The surface this nanobody covers on its target, an NrdH-like glutaredoxin, is made mostly of loops, with helices at its edges.

Target sequence: MTTPITLWTKPNCVQCNAVKRRLVEGLTHQANLSPEQVKQDWQRLIELGRVQEFDLTEPEHADTLKYFKEVLGYSSAPVTEYKNSAVPDMNFPGYNPAEIDKMIERWKSDHEADAARS

Starting nanobody: EVQLVESGGGLVQPGGSLRLSCAASGFTFENWYMSWVRQAPGKGLEWVSYIDNYGYLTNYADSVKGRFTISRDNSKNTLYLQMNSLRAEDTASYYCARIDQFDEELTVWGQGTLVTVSS

Predicted structure:
């Protein structure tokens, strides 16, 4: 059972695509993927429960957007979030390759030993 | 308490260069996309450039592409605009602004710095 990395997006978001690419390549150990391969592998990662994606501008996410803006001070898309039952939660706004890589390594540490046994 | 303060404007000859600075305070600068806009005397606002919150993505208006370079230093809470090969039509008050990426609005503006390109 896996806890997904959550990507909070908006429509027409170039940085959202950059974050997706780095997540896909890091989680699947691939490099130099085409945009089409990134889209396909992103959907595959969703189906596997490794990532999930929500449009943060939809009205049903208004409380989450308010929290990111007013409590965390985030006003850059996307917001990338990983919440494993323990503290600390990980999140950051925008495209930051160092934060993405750190989150992938934490995700792998939490899940890949267990996935090898499944 | 949120403040943006532009500086570096002045009088310059055509073909010259200027570097504008925008000092930010009162908010977490690295969480915000930033923009430069300008207003020529008697004209409307014209968008010039934006930069994402960590500086990995930039974009420019066609009128300045190849001549202007936007940059930021998040450790100094400062936005920059390097303006090269200046032309008379670049004469304007230049403003920095922060962008709320989710509302796609410029939510805070500086008071501007005047650039005059004249021989």
């Amino acid at each position: 059972m896996t806890t997904p990395i959550t990507l909070w997006t908006k429509p027409n978001c170039v940085q959202c695509n950059a974050v997706k690419r780095r997540l896909v390549e890091g989680l699947t150990h691939q490099a130099n993927l085409s945009p089409e391969q990134v889209k396909q592998d992103w959907q595959r990662l969703i189906e596997l429960g490794r990532v999930q994606e929500f449009d943060l501008t939809e009205p049903e996410h208004a409380d989450t957007l308010k929290y990111f803006k007013e409590v965390l001070g985030y006003s850059s898309a996307p917001v990338t979030e990983y919440k494993n039952s323990a503290v600390p939660d990980m999140n950051f706004p925008g495209y930051n390759p160092a934060e993405i890589d750190k989150m992938i390594e934490r995700w792998k540490s939490d899940h890949e030993a267990d996935a090898a046994r499944s | 308490e949120v403040q943006l303060v532009e500086s570096g404007g002045g009088l310059v000859q055509p073909g010259g260069s200027l570097r504008l600075s925008c000092a930010a305070s009162g908010f977490t600068f690295e969480n915000w996309y930033m923009s430069w806009v300008r207003q020529a005397p008697g004209k409307g606002l014209e968008w010039v450039s934006y930069i994402d919150n960590y500086g990995y993505l930039t974009n420019y208006a066609d009128s300045v592409k190849g001549r202007f370079t936007i940059s930021r230093d998040n450790s100094k809470n400062t936005l920059y605009l390097q303006m090269n090969s200046l032309r008379a039509e670049d004469t304007a008050s230049y403003y920095c602004a922060r962008i709320d990426q989710f509302d796609e609005e410029l939510t805070v503006w500086g008071q501007g710095t005047l650039v005059t390109v004249s021989s």

Residues are numbered sequentially along each chain, not by an antibody scheme. At the start, CDR1 and CDR3 meet the target loop from G73 to A77, CDR2 lies along target P93 to P97 and Q15, and acidic CDR3 residues reach target K10 and K69. All structures and outcomes here come from computational prediction, not measurement.

## Step 1: L57→Y

With L57→Y in CDR2, predicted binding is enhanced. The leucine touches only target Q15, whereas the tyrosine reaches helix residues V14 and A18 and loop residue Y95. A broad ring probably covers this largely nonpolar patch better. Elsewhere, binder Y50 gains a hydrogen bond to target Q15, and binder E104 loses hold of target K10. The mutation is kept.

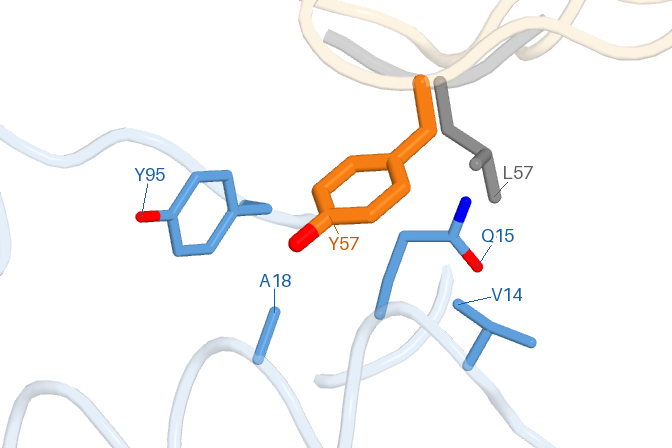
L57→Y, with the old side chain in gray, the new one in orange, and target V14, Q15, A18 and Y95 in blue. Throughout, dashed lines are the polar contacts of just the one model drawn; some don't hold up in repeat predictions, and the text doesn't count them.

## Step 2: Y57→T

For the Y57→T variant, the expected strength of binding shrinks sharply. The variant cannot be placed reliably on the target, so there are no new contacts to read. Threonine is short and branched, and presumably cannot span target V14, A18 and Y95 as the ring does. Binder Y57 stays.

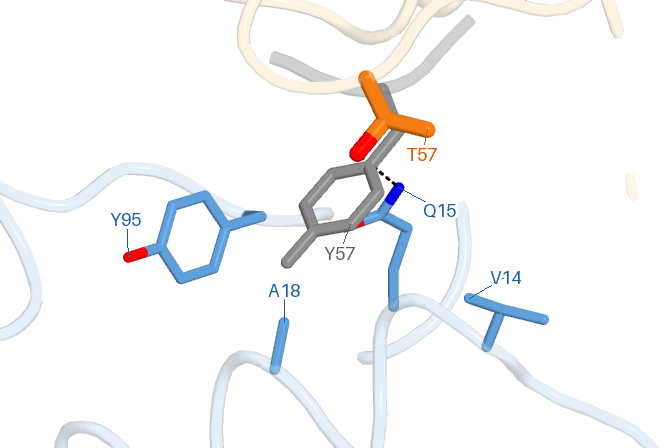
Y57→T beside target V14, Q15, A18 and Y95.

## Step 3: Y54→W

The predicted binding outlook for Y54→W in CDR2 is positive. The tyrosine rests against target N96 alone. Tryptophan keeps that contact, adds target Y95 and hydrogen-bonds to the backbone of target P93, a combination that suits a larger ring carrying an NH donor. Binder E104 also recovers its salt bridge to target K10. W54 is carried forward.

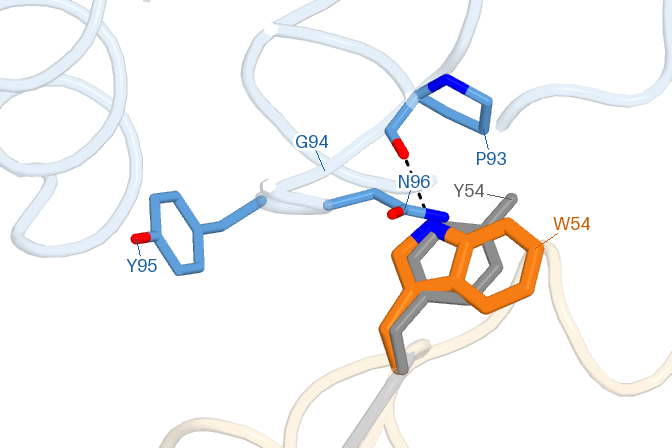
Y54→W beside target P93, G94, Y95 and N96.

## Step 4: T107→V

With T107→V in CDR3, modelled binding is roughly preserved. Neither residue makes lasting contact with the target, which probably explains why trading a hydroxyl for a methyl matters so little. Binder E104 nestles less closely against target K10 but keeps its salt bridge. T107 stays.

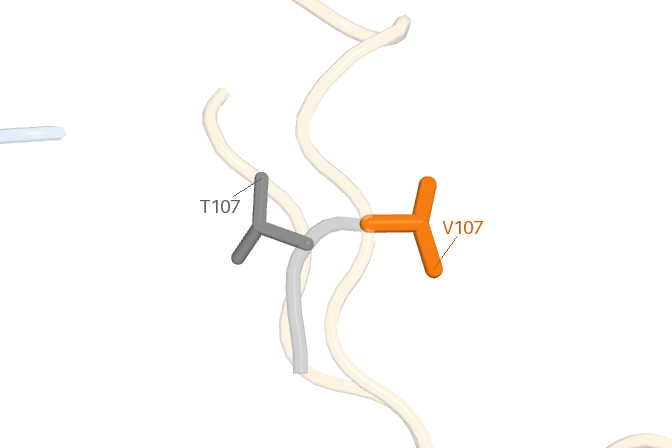
T107→V, with no target residue near enough to be drawn.

## Step 5: Y57→H

For the Y57→H variant, the predicted strength of binding persists at about the same level. In the best design so far, the tyrosine touches target V14, Q15, A18 and Y95, and histidine retains only Q15 and Y95. Elsewhere, binder D100 gains contact with target S75 while binder E104 lets go of target K10. Set beside leucine and threonine, this suggests that a flat ring matters more than full coverage of the helix. Y57 is retained.

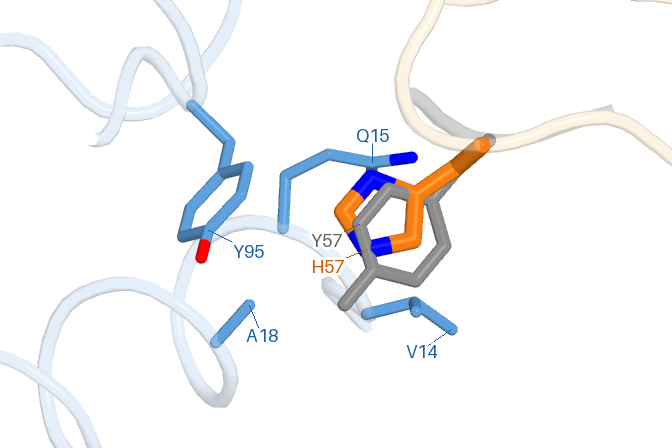
Y57→H beside target V14, Q15, A18 and Y95.

## Step 6: Q101→L

The computed outlook for Q101→L in CDR3 is strongly negative. The glutamine lies against target S76 and A77, and its backbone hydrogen-bonds to that of target S75. With leucine, no trustworthy complex emerges. Leucine could make the same backbone bond, so the contacts do not fully explain the loss; a branched, nonpolar side chain may fit poorly against this polar loop. Q101 stays.

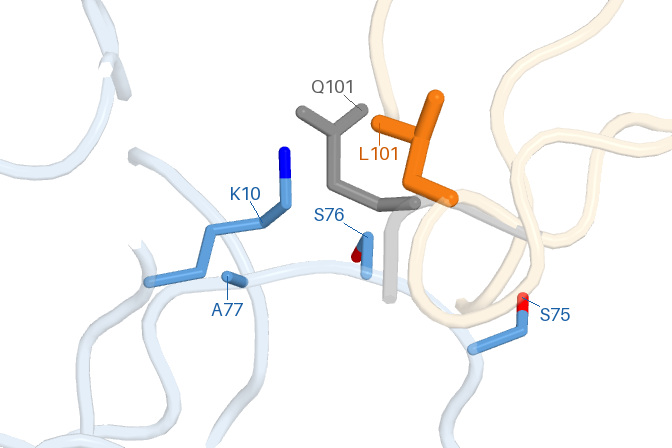
Q101→L beside target K10, S75, S76 and A77.

## Step 7: D100→I

With D100→I in CDR3, predicted binding is greatly diminished. The aspartate forms a salt bridge with target K69, and the isoleucine variant finds no well-defined position on the target. Replacing a carboxylate with hydrocarbon probably leaves the lysine short of a partner, and may also reshape the binder's loop. D100 stays.

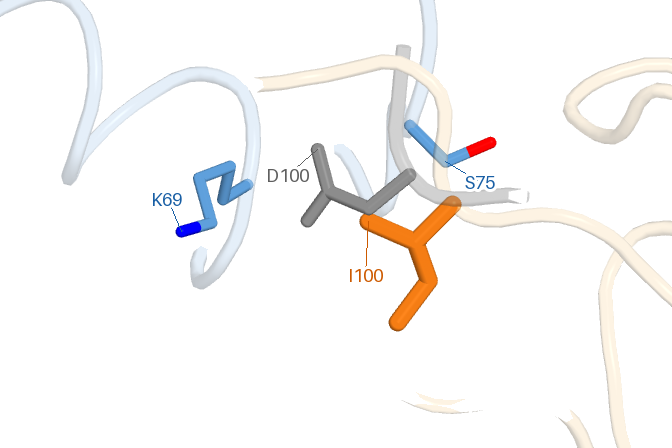
D100→I beside target K69 and S75.

## Step 8: N53→W and F102→Y

For the variant combining N53→W in CDR2 with F102→Y in CDR3, the expected strength of binding falls steeply. Beforehand, N53 touches target S76 and hydrogen-bonds to the backbone of target P93, while F102 sits among target L56, L65 and S75 to A77. Afterward, the binding arrangement is uncertain. Both mutations add bulk at sites that may be tight, but this step cannot apportion the blame. Neither is kept.

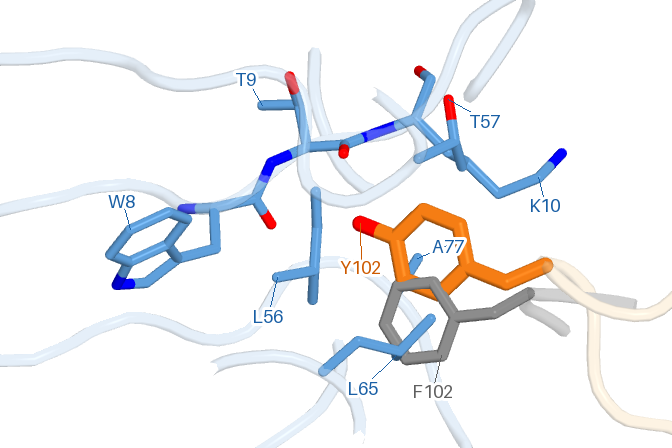
F102→Y, with the variant laid onto the earlier design's pose, among target W8, T9, K10, L56, T57, L65 and A77.

## Step 9: E104→P and L106→D

The predicted outlook for E104→P together with L106→D, both in CDR3, is favorable. Proline gives up the glutamate's salt bridge to target K10 and has no persistent contact of its own. Aspartate replaces a leucine that did not engage the target, and forms a salt bridge with target K69. The new charge pair may help, as may a loop stiffened by proline, but neither mutation is tested alone. Both are carried forward.

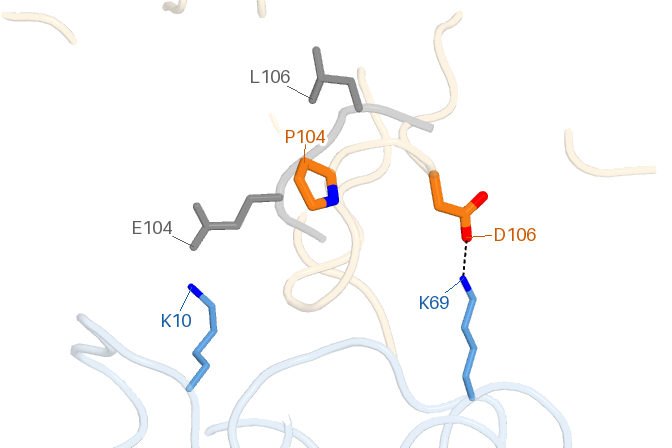
E104→P and L106→D with target K10 and K69.

## Step 10: D100→P

With D100→P, modelled binding is severely diminished. The aspartate now hydrogen-bonds to target S75 as well as pairing with target K69, and the proline variant yields no dependable complex. Like isoleucine, proline can make neither side-chain interaction, and it also constrains the backbone. Binder D106 apparently cannot make up for the loss, so D100 remains.

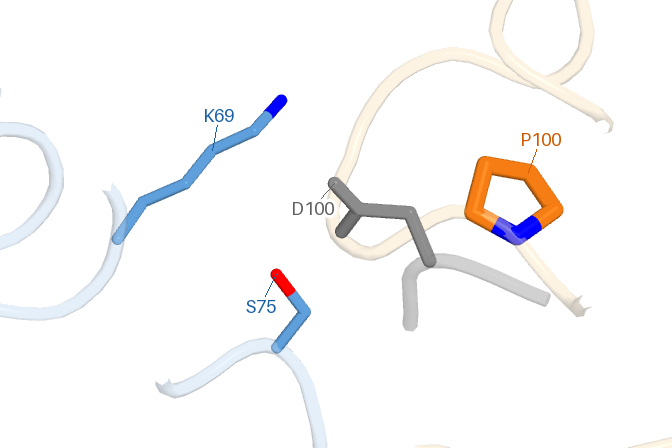
D100→P, with the variant laid onto the earlier design's pose, beside target K69 and S75.

## Step 11: F102→L

For the F102→L variant, the predicted strength of binding shrinks. Leucine keeps the phenylalanine's contacts with target L65 and S75 to A77 and adds K69, but no longer reaches K10 or L56. Binder W54 gains contact with target Y95, while binder Y57 and Q101 lose target Q15 and S76, respectively. The smaller side chain seems to underfill this partly hydrophobic pocket. F102 stays.

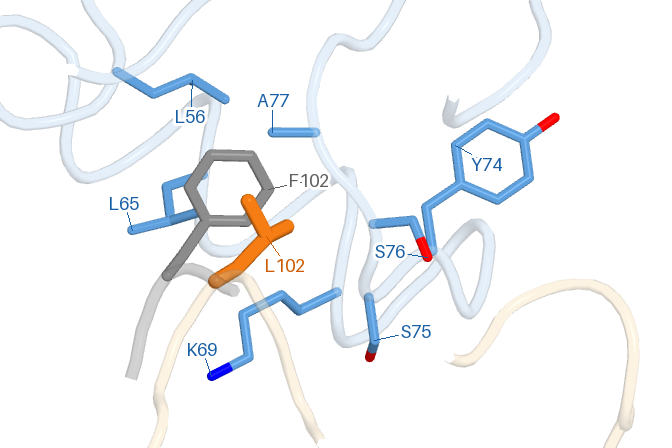
F102→L among target L56, L65, K69, Y74, S75, S76 and A77.

## Step 12: Y56→V and D103→E

The computed outlook for Y56→V in CDR2 with D103→E in CDR3 is strongly unfavorable. Valine keeps the tyrosine's contact with target Y95 but loses P97. Where aspartate only grazes target K69, the longer glutamate forms a salt bridge with it and touches target L65. Binder Q101 and F102 also pick up target K10 and V79, respectively. These added contacts leave the size of the drop unexplained, and the two mutations cannot be judged separately. Both are discarded.

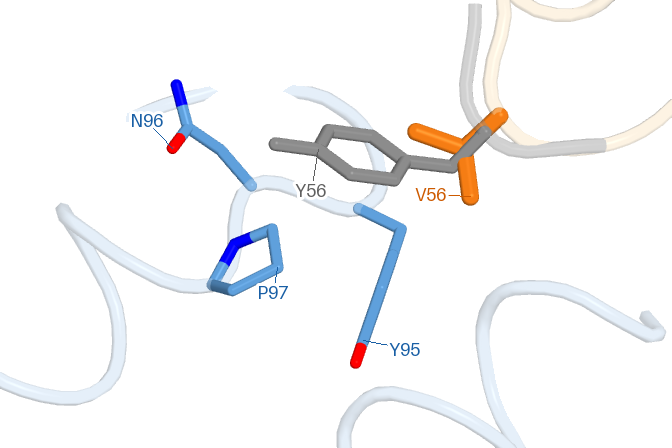
Y56→V beside target Y95, N96 and P97.

## Step 13: N31→G

With N31→G in CDR1, predicted binding is enhanced. The asparagine lies against target G73 and Y74 and hydrogen-bonds to the G73 backbone. Glycine gives these up, keeps the backbone hydrogen bond to target S76 and adds one to the backbone of target S75. Binder T28 now touches target G73, and binder W32 hydrogen-bonds to its backbone. Binder N53 switches its hydrogen bond from target P93 to S76, and binder Y50 loses its bond to target Q15. Removing the side chain probably lets the two backbones settle closer together. G31 is kept.

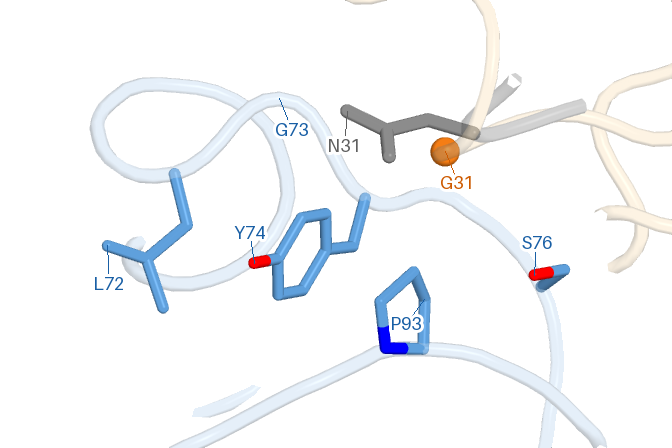
N31→G beside target L72, G73, Y74, S76 and P93.

## Step 14: Y56→G

For the Y56→G variant, the expected strength of binding declines. The tyrosine rests on target Y95 and P97, and glycine holds neither. Its neighbors loosen too: binder Y33 loses its close fit against target Q15, and binder Y57 slips from target V14 and Q15. The ring appears to cover a nonpolar patch while supporting nearby side chains. Y56 stays.

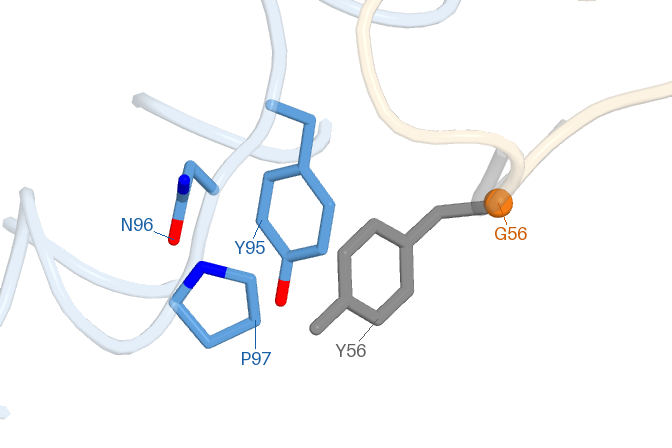
Y56→G beside target Y95, N96 and P97.

## Step 15: Y33→F

The predicted outlook for Y33→F in CDR1 is neutral. Without the hydroxyl, the hydrogen bonds to target Q15 and the A77 backbone disappear, but the ring still lies against target Q15 and S76. Those bonds may be worth little more than the bonds to water they replace. The best design so far keeps Y33.

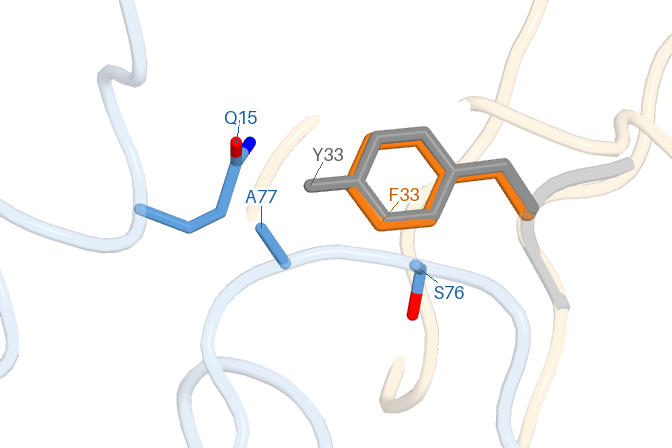
Y33→F beside target Q15, S76 and A77.

## Step 16: N53→Y

With N53→Y, modelled binding is greatly diminished. The asparagine hydrogen-bonds to target S76 and fits against target P93 and G94, whereas the tyrosine variant has no reliable placement. The space between these target segments is probably too narrow for a ring. That would also fit the N53→W result in step 8, though it does not clear F102→Y. N53 stays.

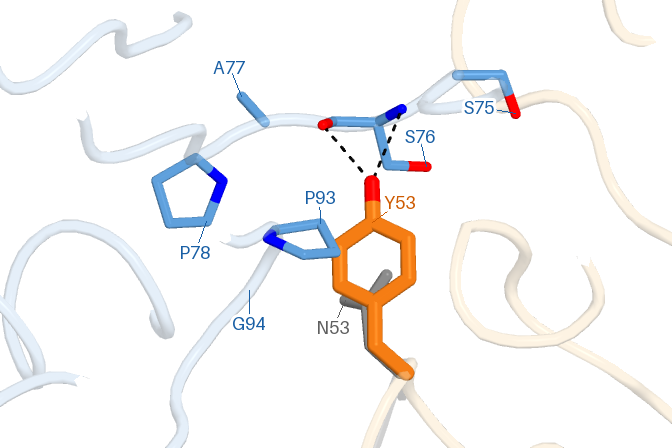
N53→Y beside target S75, S76, A77, P78, P93 and G94.

## Step 17: F102→W

For the F102→W variant, the predicted strength of binding drops. Tryptophan retains the phenylalanine's contacts with target K10, L56, T57, L65 and S75 to A77, and adds K69. However, binder G31 and D100 lose their hydrogen bonds to target S76 and S75, respectively, although D100 gains a looser contact with S75. Binder N53 also leaves target P93. The larger ring may wedge the surfaces apart, and with leucine also worse, the pocket seems best matched to phenylalanine. F102 stays.

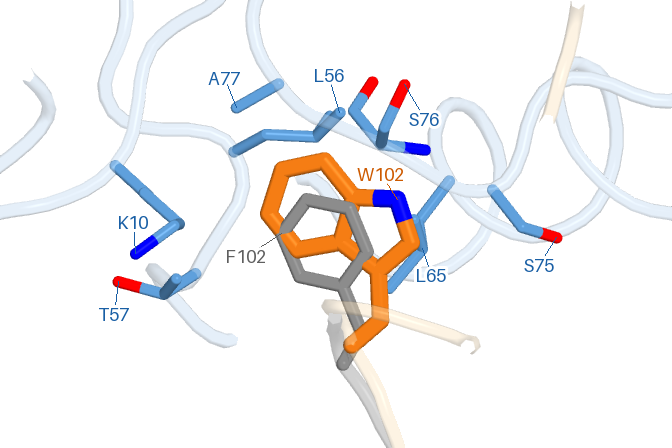
F102→W among target K10, L56, T57, L65, S75, S76 and A77.

## What the target wants

The best design overall comes from step 13 and carries N31→G, Y54→W, L57→Y, E104→P and L106→D. Its interface is confidently modelled, and it is predicted to bind far better than the starting nanobody.

Final nanobody: EVQLVESGGGLVQPGGSLRLSCAASGFTFEGWYMSWVRQAPGKGLEWVSYIDNWGYYTNYADSVKGRFTISRDNSKNTLYLQMNSLRAEDTASYYCARIDQFDPEDTVWGQGTLVTVSS

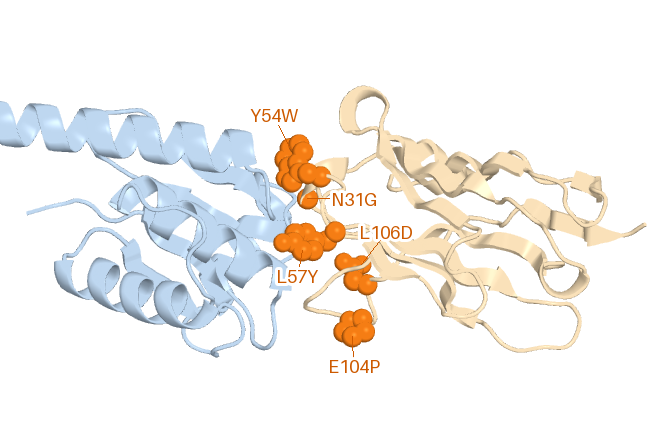
The final complex, with the target in pale blue, the binder in pale orange and the side chains that differ from the start as orange spheres.

The predictions favor a close fit along the target's G73 to A77 loop, with glycine at binder position 31, a compact polar asparagine at 53 and glutamine at 101. Phenylalanine at binder 102 suits the pocket by target L56 and L65. Target K69 calls for aspartate at binder 100, and a further aspartate at 106 is favored together with proline at 104, even at the cost of the salt bridge to target K10.

Across target V14 to A18 and P93 to P97, the predictions favor aromatic binder residues: tryptophan at 54, tyrosine at 56, and tyrosine or histidine at 57. Binder position 33 accepts tyrosine or phenylalanine, and 107 accepts threonine or valine. The predictions weigh against bulky rings at 53, small side chains at 56 or 57, nonpolar replacements at 100 or 101, and either shrinking or enlarging F102.